# Tuning an antibody Fv against a Kibdelosporangium DUF4177 protein

The target, a DUF4177 domain-containing protein from Kibdelosporangium (possibly one domain of it): MTGYEFGMVTWSISRDKGTVNLAGTAERLCRGGVSDIVEVLTGLGHEGWDVAACTTGRDYLIWTMRRQL

The starting antibody Fv: VH: EVQLQQPGPVLVKPGASVRMSCKASGYTYTDYLMNWVKQSHGKSLEWIGIIKFKNGKTKYNQKFKGKATLTVDTSSSTAYMELNSLTSEDSAVYYCTRYPLIYILGEEEVYWGQGTSVTVSS VL: DVVLTQTPLSLPVNIGDQASISCKSTKSLDFLGIGSDLDWYLQKPGQSPQLLIYLASQRASGVPDRFSGSGSGTDFTLKISRVEAEDLGVYYCFQDYIPYTFGSGTKLEIK

In silico complex, binder last:
């Protein structure tokens, strides 16, 4: 039996800005482009977060993050 | 407390270049963006560009590409802007301003230098 | 580029008055998950700009509670509930999506 906690990373490339919302943590705001997105996602990976899904809408990239409990 | 120190007024001739500094003091070893902003007399503020302090990556307002060059020296906590091929339209006060790259909502800290006045006079 | 239009351009007041300044954007400043990314600055005479409000409504550290920001989408308002002499100067709205842009400014001055 496996439980997960979830989060979201949302980023607009055209606006050079993103957010990180993870279960049980304060919301973080980020400034940057593609290389900064990679650094953020990699850092989350080191904390045990996996990418469950990625979607896009208009000019946003949206990652659903999950971490096994 | 973080402070951004900029040099005092400069007078330069048309066609010359000027390089101005923005030195961060206080406890400043962190991952920040340094922005540069122009304020012409009697006019609003214009964004020139940003530089990521830690690695020197830049983005420029298209209006200032070729005019402004941003660099950093991380060992001295100093950002630099060079303006080339000066004309009277470049006469302005130039501010550096430091924004956090990543911050927790409700904890954003933004700092401004006092500005460097540049006068281009023939 | 996003254009920010402020009204009025000049706002004469008496000390103790309420003041209200409008900022309108040519594009929505809403950002998914956080609201509206519109900041307000005050530039006092002879000084650099200082941050008053960020994310449309969040007061920066040390800013008195007589300052309040509101709005979303393209329409934003800064209010001063009781103007003091130290509040005089030029107010700018600012959006920090690249390329960053500032409003035209509103001068708050004694009537």
């Amino acid at each position: 039996m496996t439980g997960y906690e979830f989060g979201m990373v949302t980023w607009s490339i055209s606006r050079d800005k993103g957010t990180v919302n993870l279960a049980g943590t304060a919301e973080r705001l980020c400034r940057g482009g593609v290389s900064d997105i990679v650094e953020v996602l990699t850092g989350l990976g080191h904390e045990g977060w996996d990418v469950a899904a990625c979607t896009t809408g208009r000019d946003y990239l949206i990652w659903t993050m999950r971490r096994q409990l | 407390e973080v402070q951004l120190q900029q040099p005092g007024p400069v007078l330069v001739k048309p066609g010359a270049s000027v390089r101005m500094s923005c030195k961060a003091s206080g406890y400043t070893y962190t991952d920040y963006l340094m922005n540069w902003v122009k304020q012409s007399h009697g006019k609003s503020l214009e964004w020139i560009g940003i530089i990521k302090f830690k690695n020197g990556k830049t983005k420029y307002n298209q209006k200032f590409k070729g005019k402004a060059t941003l660099t950093v020296d991380t060992s001295s906590s100093t950002a630099y802007m060079e303006l080339n091929s000066l004309t009277s339209e470049d006469s302005a006060v130039y501010y550096c301003t430091r924004y956090p790259l990543i911050y927790i909502l409700g904890e954003e800290e933004v700092y401004w230098g006092q500005g460097t006045s540049v006068t281009v006079s023939s | 580029d996003v254009v920010l239009t402020q009204t009025p351009l000049s706002l004469p007041v008496n000390i103790g008055d309420q003041a209200s300044i409008s900022c309108k954007s040519t594009k929505s400043l809403d950002f998914l998950g956080i609201g509206s990314d519109l900041d307000w600055y005050l530039q006092k005479p002879g000084q650099s700009p200082q941050l008053l409000i960020y994310l449309a409504s969040q007061r920066a550290s040390g800013v008195p509670d007589r300052f309040s920001g509101s709005g979303s989408g393209t329409d934003f308002t800064l209010k001063i509930s009781r103007v003091e002499a130290e509040d005089l100067g030029v107010y700018y709205c600012f959006q920090d999506y690249i390329p960053y842009t500032f409003g035209s400014g509103t001068k708050l001055e004694i009537k």

The site centers on the target's R28–R31 strand. Nearby lie an acidic helix bearing D36, E39 and V40, and a mostly basic stretch, R15–K17. The antibody's CDR-H3 loop pairs backbone to backbone with the strand, CDR-H2 offers a lysine to the helix, and the light chain covers the basic stretch.

Numbering is sequential along each chain, and residues without a chain label belong to the target. All structures and binding outcomes here come from computational prediction, with none measured.

## Round 1

Heavy-chain P100→E and I102→M, with light-chain F31→W and I98→Y, are predicted to be neutral. Three of the positions keep their contacts, while the tryptophan loses S12 and R15 but still meets K17–T19 and Y60. The starting design remains the template.

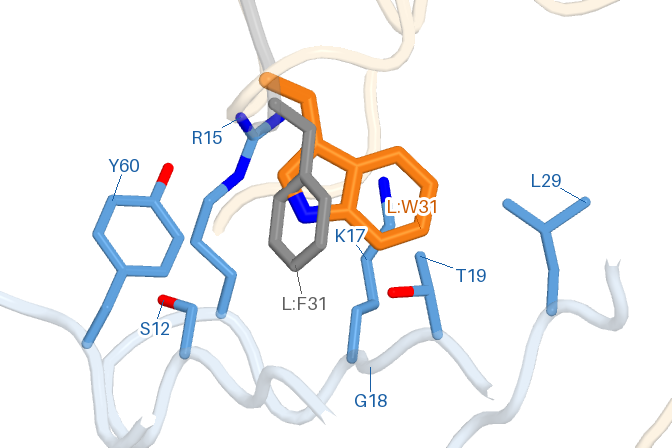
Light-chain F31→W near target R15, K17 and Y60, with the old side chain gray, the new one orange and target residues blue. Each close-up shows one of several predicted models, with close polar atoms joined by dashes; a bond that most other predictions lack is treated as absent in the text.

## Round 2

Heavy-chain L33→F, alone, is expected to enhance affinity. Leucine touches only R31, whereas phenylalanine also reaches D36, and heavy-chain L101 now settles against D36 and E39. The broader ring probably fills the space beside R31 better, and aromatic faces generally suit arginine. This design becomes the template.

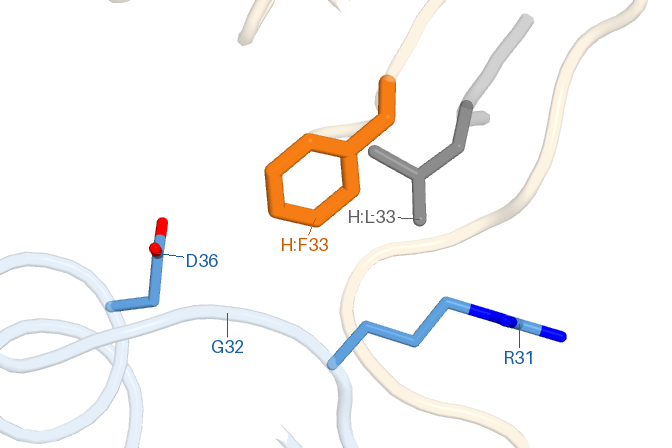
Heavy-chain L33→F with target R31, G32 and D36.

## Round 3

Light-chain I34→V and Y97→F are predicted to be beneficial, and both are kept. Valine preserves the contact with L29. Phenylalanine, lacking tyrosine's hydroxyl, rests on K17 as well as R15, and light-chain I98 meets D16. The light chain may sit more snugly, though neither change can be credited alone.

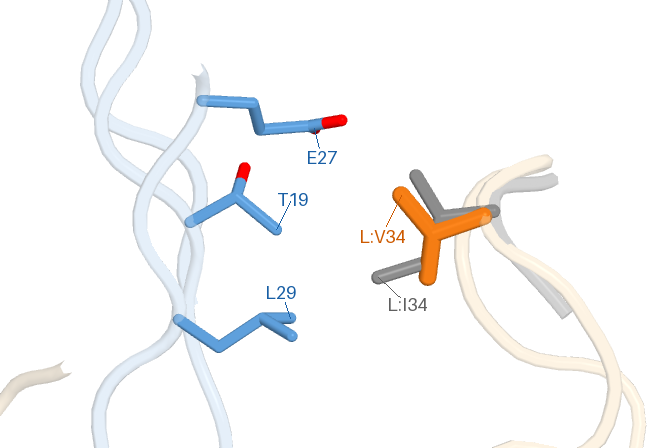
Light-chain I34→V with target T19, E27 and L29.

## Round 4

Heavy-chain N55→Y and L101→V are expected to reduce affinity sharply. The tyrosine gains a hydrogen bond to E39. Valine keeps the backbone bond to R31 but gives up leucine's contacts with D36, E39 and V40, suggesting that it is too short to reach the helix. The template stands.

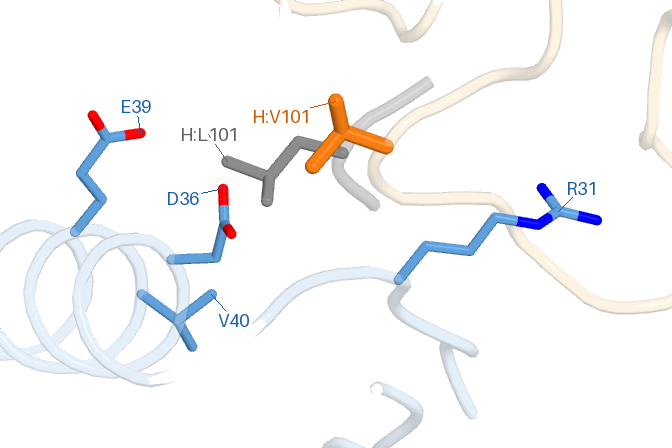
Heavy-chain L101→V with target R31, D36, E39 and V40.

## Round 5

Heavy-chain N55→F and I102→T join light-chain D37→V and F97→V, a set predicted to destabilize the complex severely. The new phenylalanine finds no lasting partner, and threonine holds C30 but loses R28. K17 loses both a salt bridge and an aromatic neighbor to the valines. Any of these losses could contribute, and nothing is kept.

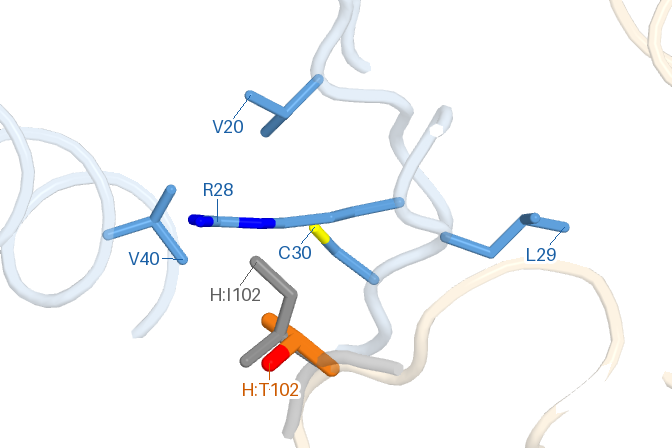
Heavy-chain I102→T with target R28, L29 and C30.

## Round 6

Heavy-chain F33→L, L101→E and L105→I, plus light-chain F97→Y, are predicted to be deleterious. Glutamate replaces nonpolar packing on the helix with a negative charge beside D36 and E39, a likely source of repulsion. The restored leucine also loses D36, and isoleucine loses the backbone bond to E27. The template is unchanged.

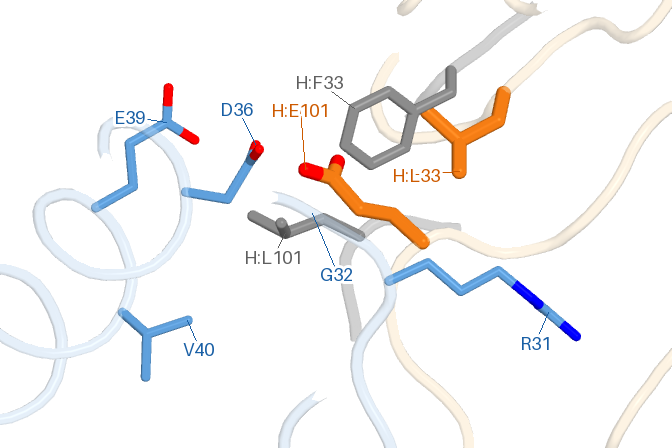
Heavy-chain L101→E and F33→L with target R31, D36 and E39.

## Round 7

Heavy-chain Y99→V, L101→F and L105→I, with light-chain I98→P, are predicted to stabilize the complex. Phenylalanine retains D36, E39 and V40 while adding packing against R31, so one ring spans helix and strand. Valine still touches R31 and proline D16; isoleucine keeps L29 but releases E27.

The bridging ring is a plausible source of the gain, although this round does not isolate it. All four changes enter the template.

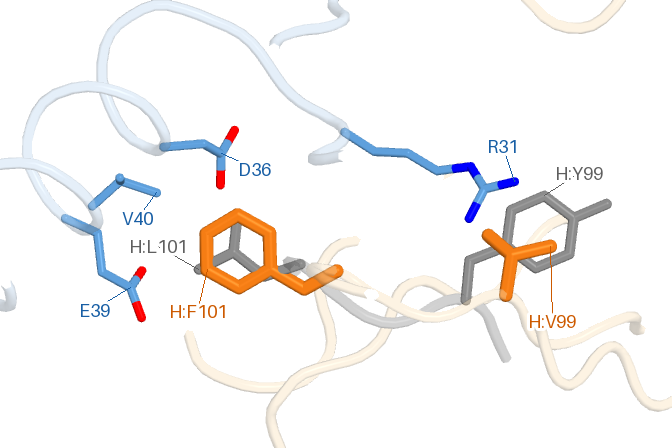
Heavy-chain L101→F and Y99→V with target R31, D36, E39 and V40.

## Round 8

With heavy-chain K54→N and I104→R, affinity is expected to stay about the same. Asparagine forfeits a salt bridge to E39, and arginine trades contact with A26 for a place against the like-charged R28. Both look costly, so the contacts do not explain the tolerance. Neither is adopted.

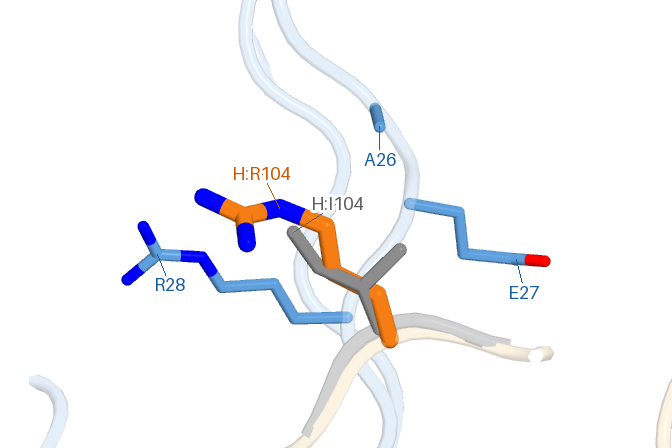
Heavy-chain I104→R with target A26, E27 and R28.

## Round 9

Heavy-chain V99→I and Y103→R, alongside light-chain S28→G and F97→L, are predicted to be strongly deleterious. Arginine preserves the pairing with L29 and leucine still meets R15, but glycine loses a backbone bond to R15.

Isoleucine only grazes R31, which also loses its hydrogen bond to heavy-chain P100 and its salt bridge to heavy-chain E108. Disruption around R31 may explain the drop, despite a new bond from light-chain Y100. The set is discarded.

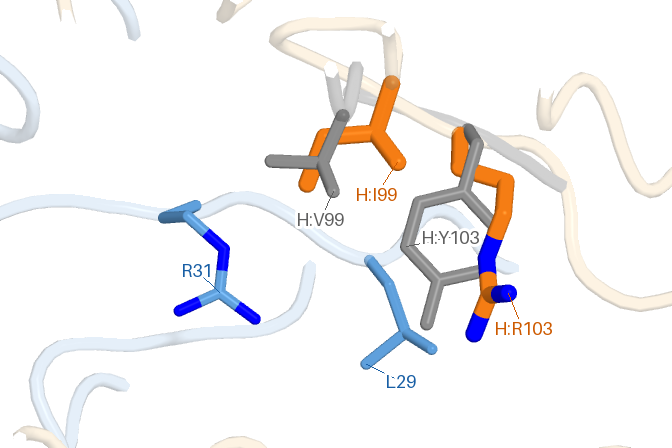
Heavy-chain Y103→R and V99→I with target L29 and R31.

## Round 10

Heavy-chain V99→L, F101→N and E108→W, with light-chain D37→S, are expected to reduce affinity greatly. Asparagine keeps the backbone bond to R31 but none of the ring's packing. Replacing the two acids removes their salt bridges to R31, R15 and K17. Shape and charge matching probably both suffer, and the template stays.

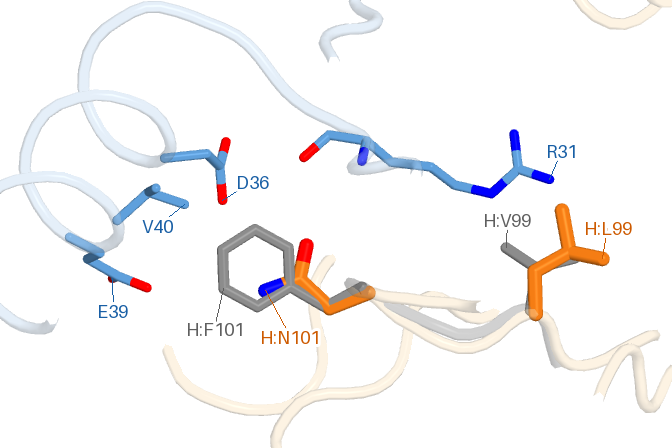
Heavy-chain F101→N and V99→L with target R31, D36, E39 and V40.

## Round 11

Heavy-chain F33→L and F101→L together are predicted to destabilize the complex. Both leucines still touch R31, but heavy-chain position 101 no longer reaches D36, E39 or V40. Since leucine is also hydrophobic, the rings' size or shape seems to matter at one or both positions. The template keeps its phenylalanines.

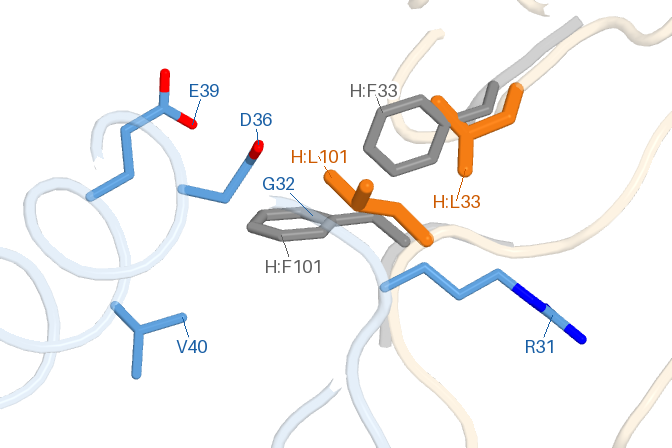
Heavy-chain F101→L and F33→L with target R31, D36, E39 and V40.

## Round 12

For heavy-chain K57→F, Y103→H and I104→V with light-chain F97→S, the predicted effect is neutral. The new residues maintain contact with S35, L29 and R15, while valine shifts from A26 to R28. Histidine retains the backbone bond to L29, which may make side-chain identity less important there. None is carried forward.

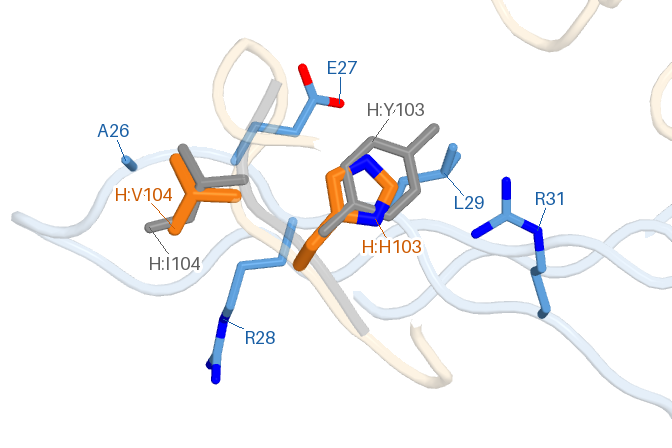
Heavy-chain Y103→H and I104→V with target A26, R28 and L29.

## Round 13

Heavy-chain F33→L and P100→D are expected to reduce affinity and are dropped. Both positions keep their R31 contacts, leaving no clear explanation. Round 2 favors phenylalanine over leucine, and round 1 tolerates an acid in place of this proline, so the missing ring is the likelier cause.

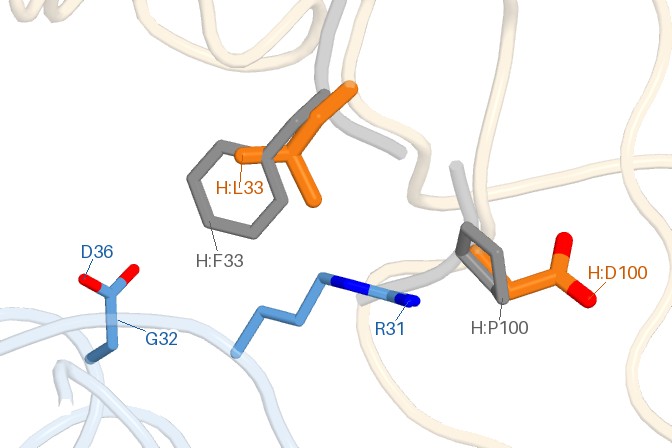
Heavy-chain F33→L and P100→D with target R31, G32 and D36.

## Round 14

Light-chain F31→Y and L32→Y are predicted to be neutral. The first tyrosine gains hydrogen bonds to the K17 and G18 backbone but leaves R15; the second gains a backbone bond to Y60 but leaves T10. These exchanges may cancel out, and the template is retained.

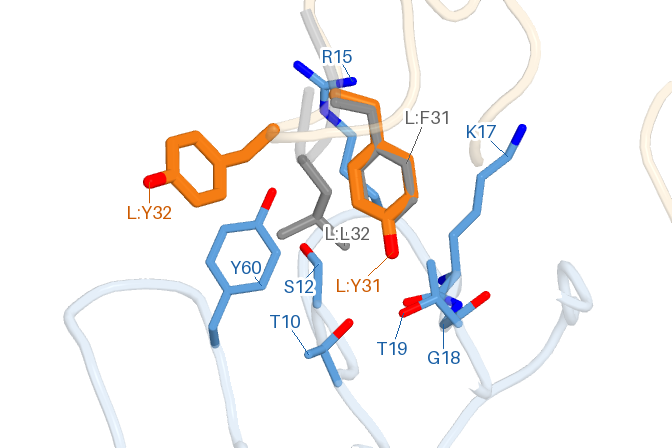
Light-chain F31→Y and L32→Y with target T10, R15, K17, G18 and Y60.

## Round 15

Light-chain L29→F and F97→M leave the predicted stability of the complex essentially unchanged. Methionine takes over the packing on R15, while the new phenylalanine makes no persistent contact. Backbone bonds to R15 and the salt bridge from light-chain D37 to K17 disappear, perhaps offset by new contacts with R15 and D16. Neither change is kept.

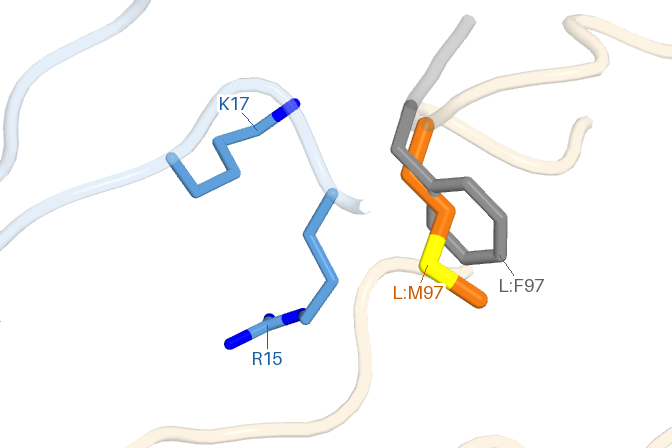
Light-chain F97→M with target R15 and K17.

## Round 16

Heavy-chain V99→P with light-chain L55→M is predicted to be deleterious. Proline still touches R31, and methionine loses L29. That L29 contact also vanishes in neutral rounds, so a likelier, though untested, cause is proline constraining the base of CDR-H3. The template stands.

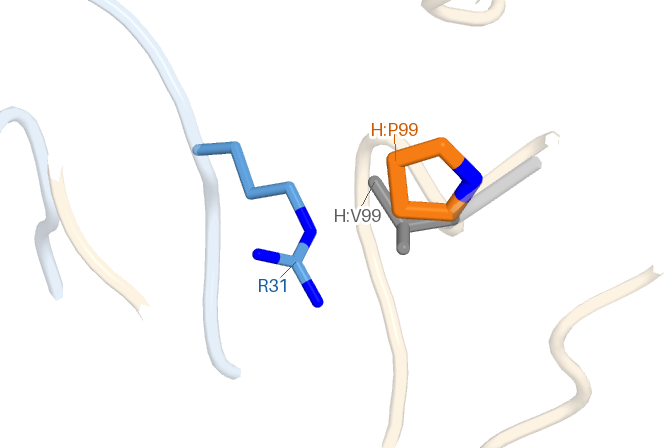
Heavy-chain V99→P with target R31.

## The resulting design

The best design is the round 7 template, predicted to bind far better than the start. It carries heavy-chain L33→F, Y99→V, L101→F and L105→I, and light-chain I34→V, Y97→F and I98→P.

Its sequence: VH: EVQLQQPGPVLVKPGASVRMSCKASGYTYTDYFMNWVKQSHGKSLEWIGIIKFKNGKTKYNQKFKGKATLTVDTSSSTAYMELNSLTSEDSAVYYCTRVPFIYIIGEEEVYWGQGTSVTVSS VL: DVVLTQTPLSLPVNIGDQASISCKSTKSLDFLGVGSDLDWYLQKPGQSPQLLIYLASQRASGVPDRFSGSGSGTDFTLKISRVEAEDLGVYYCFQDFPPYTFGSGTKLEIK

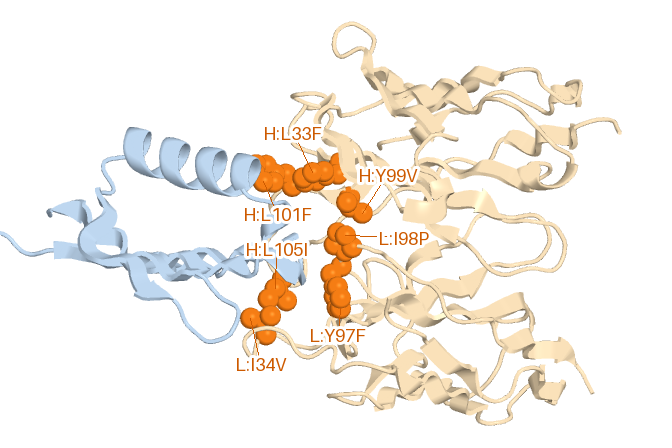
The whole final complex, with the target pale blue, the binder pale orange and side chains that differ from the start as orange spheres.

## What this target wants

The predictions favor a binder that pairs with the target strand through the backbone of heavy-chain positions 101 and 103, and surrounds R31 with rings and acids. Phenylalanine at heavy-chain 33 has the cleanest support, being the only change tested alone. Phenylalanine at heavy-chain 101 links R31 to the helix, and every round that puts a smaller or acidic residue there fares worse.

The favored design also matches charges, placing heavy-chain E108 and light-chain D37 and D96 against the basic R15, K17 and R31, and heavy-chain K52 against the acidic helix. Both rounds that replace light-chain D37 fare much worse, though other changes accompany it.

Valine is the best-supported choice at heavy-chain 99, where isoleucine, leucine and proline appear only in unfavorable combinations. Heavy-chain 54, 57 and 104 and light-chain 32 and 97 accept some variety, and light-chain 31 accepts other aromatics. The predictions favor exploring those positions while avoiding changes that remove the rings beside R31, strip away the acids facing the basic residues, or point a negative charge at D36 and E39.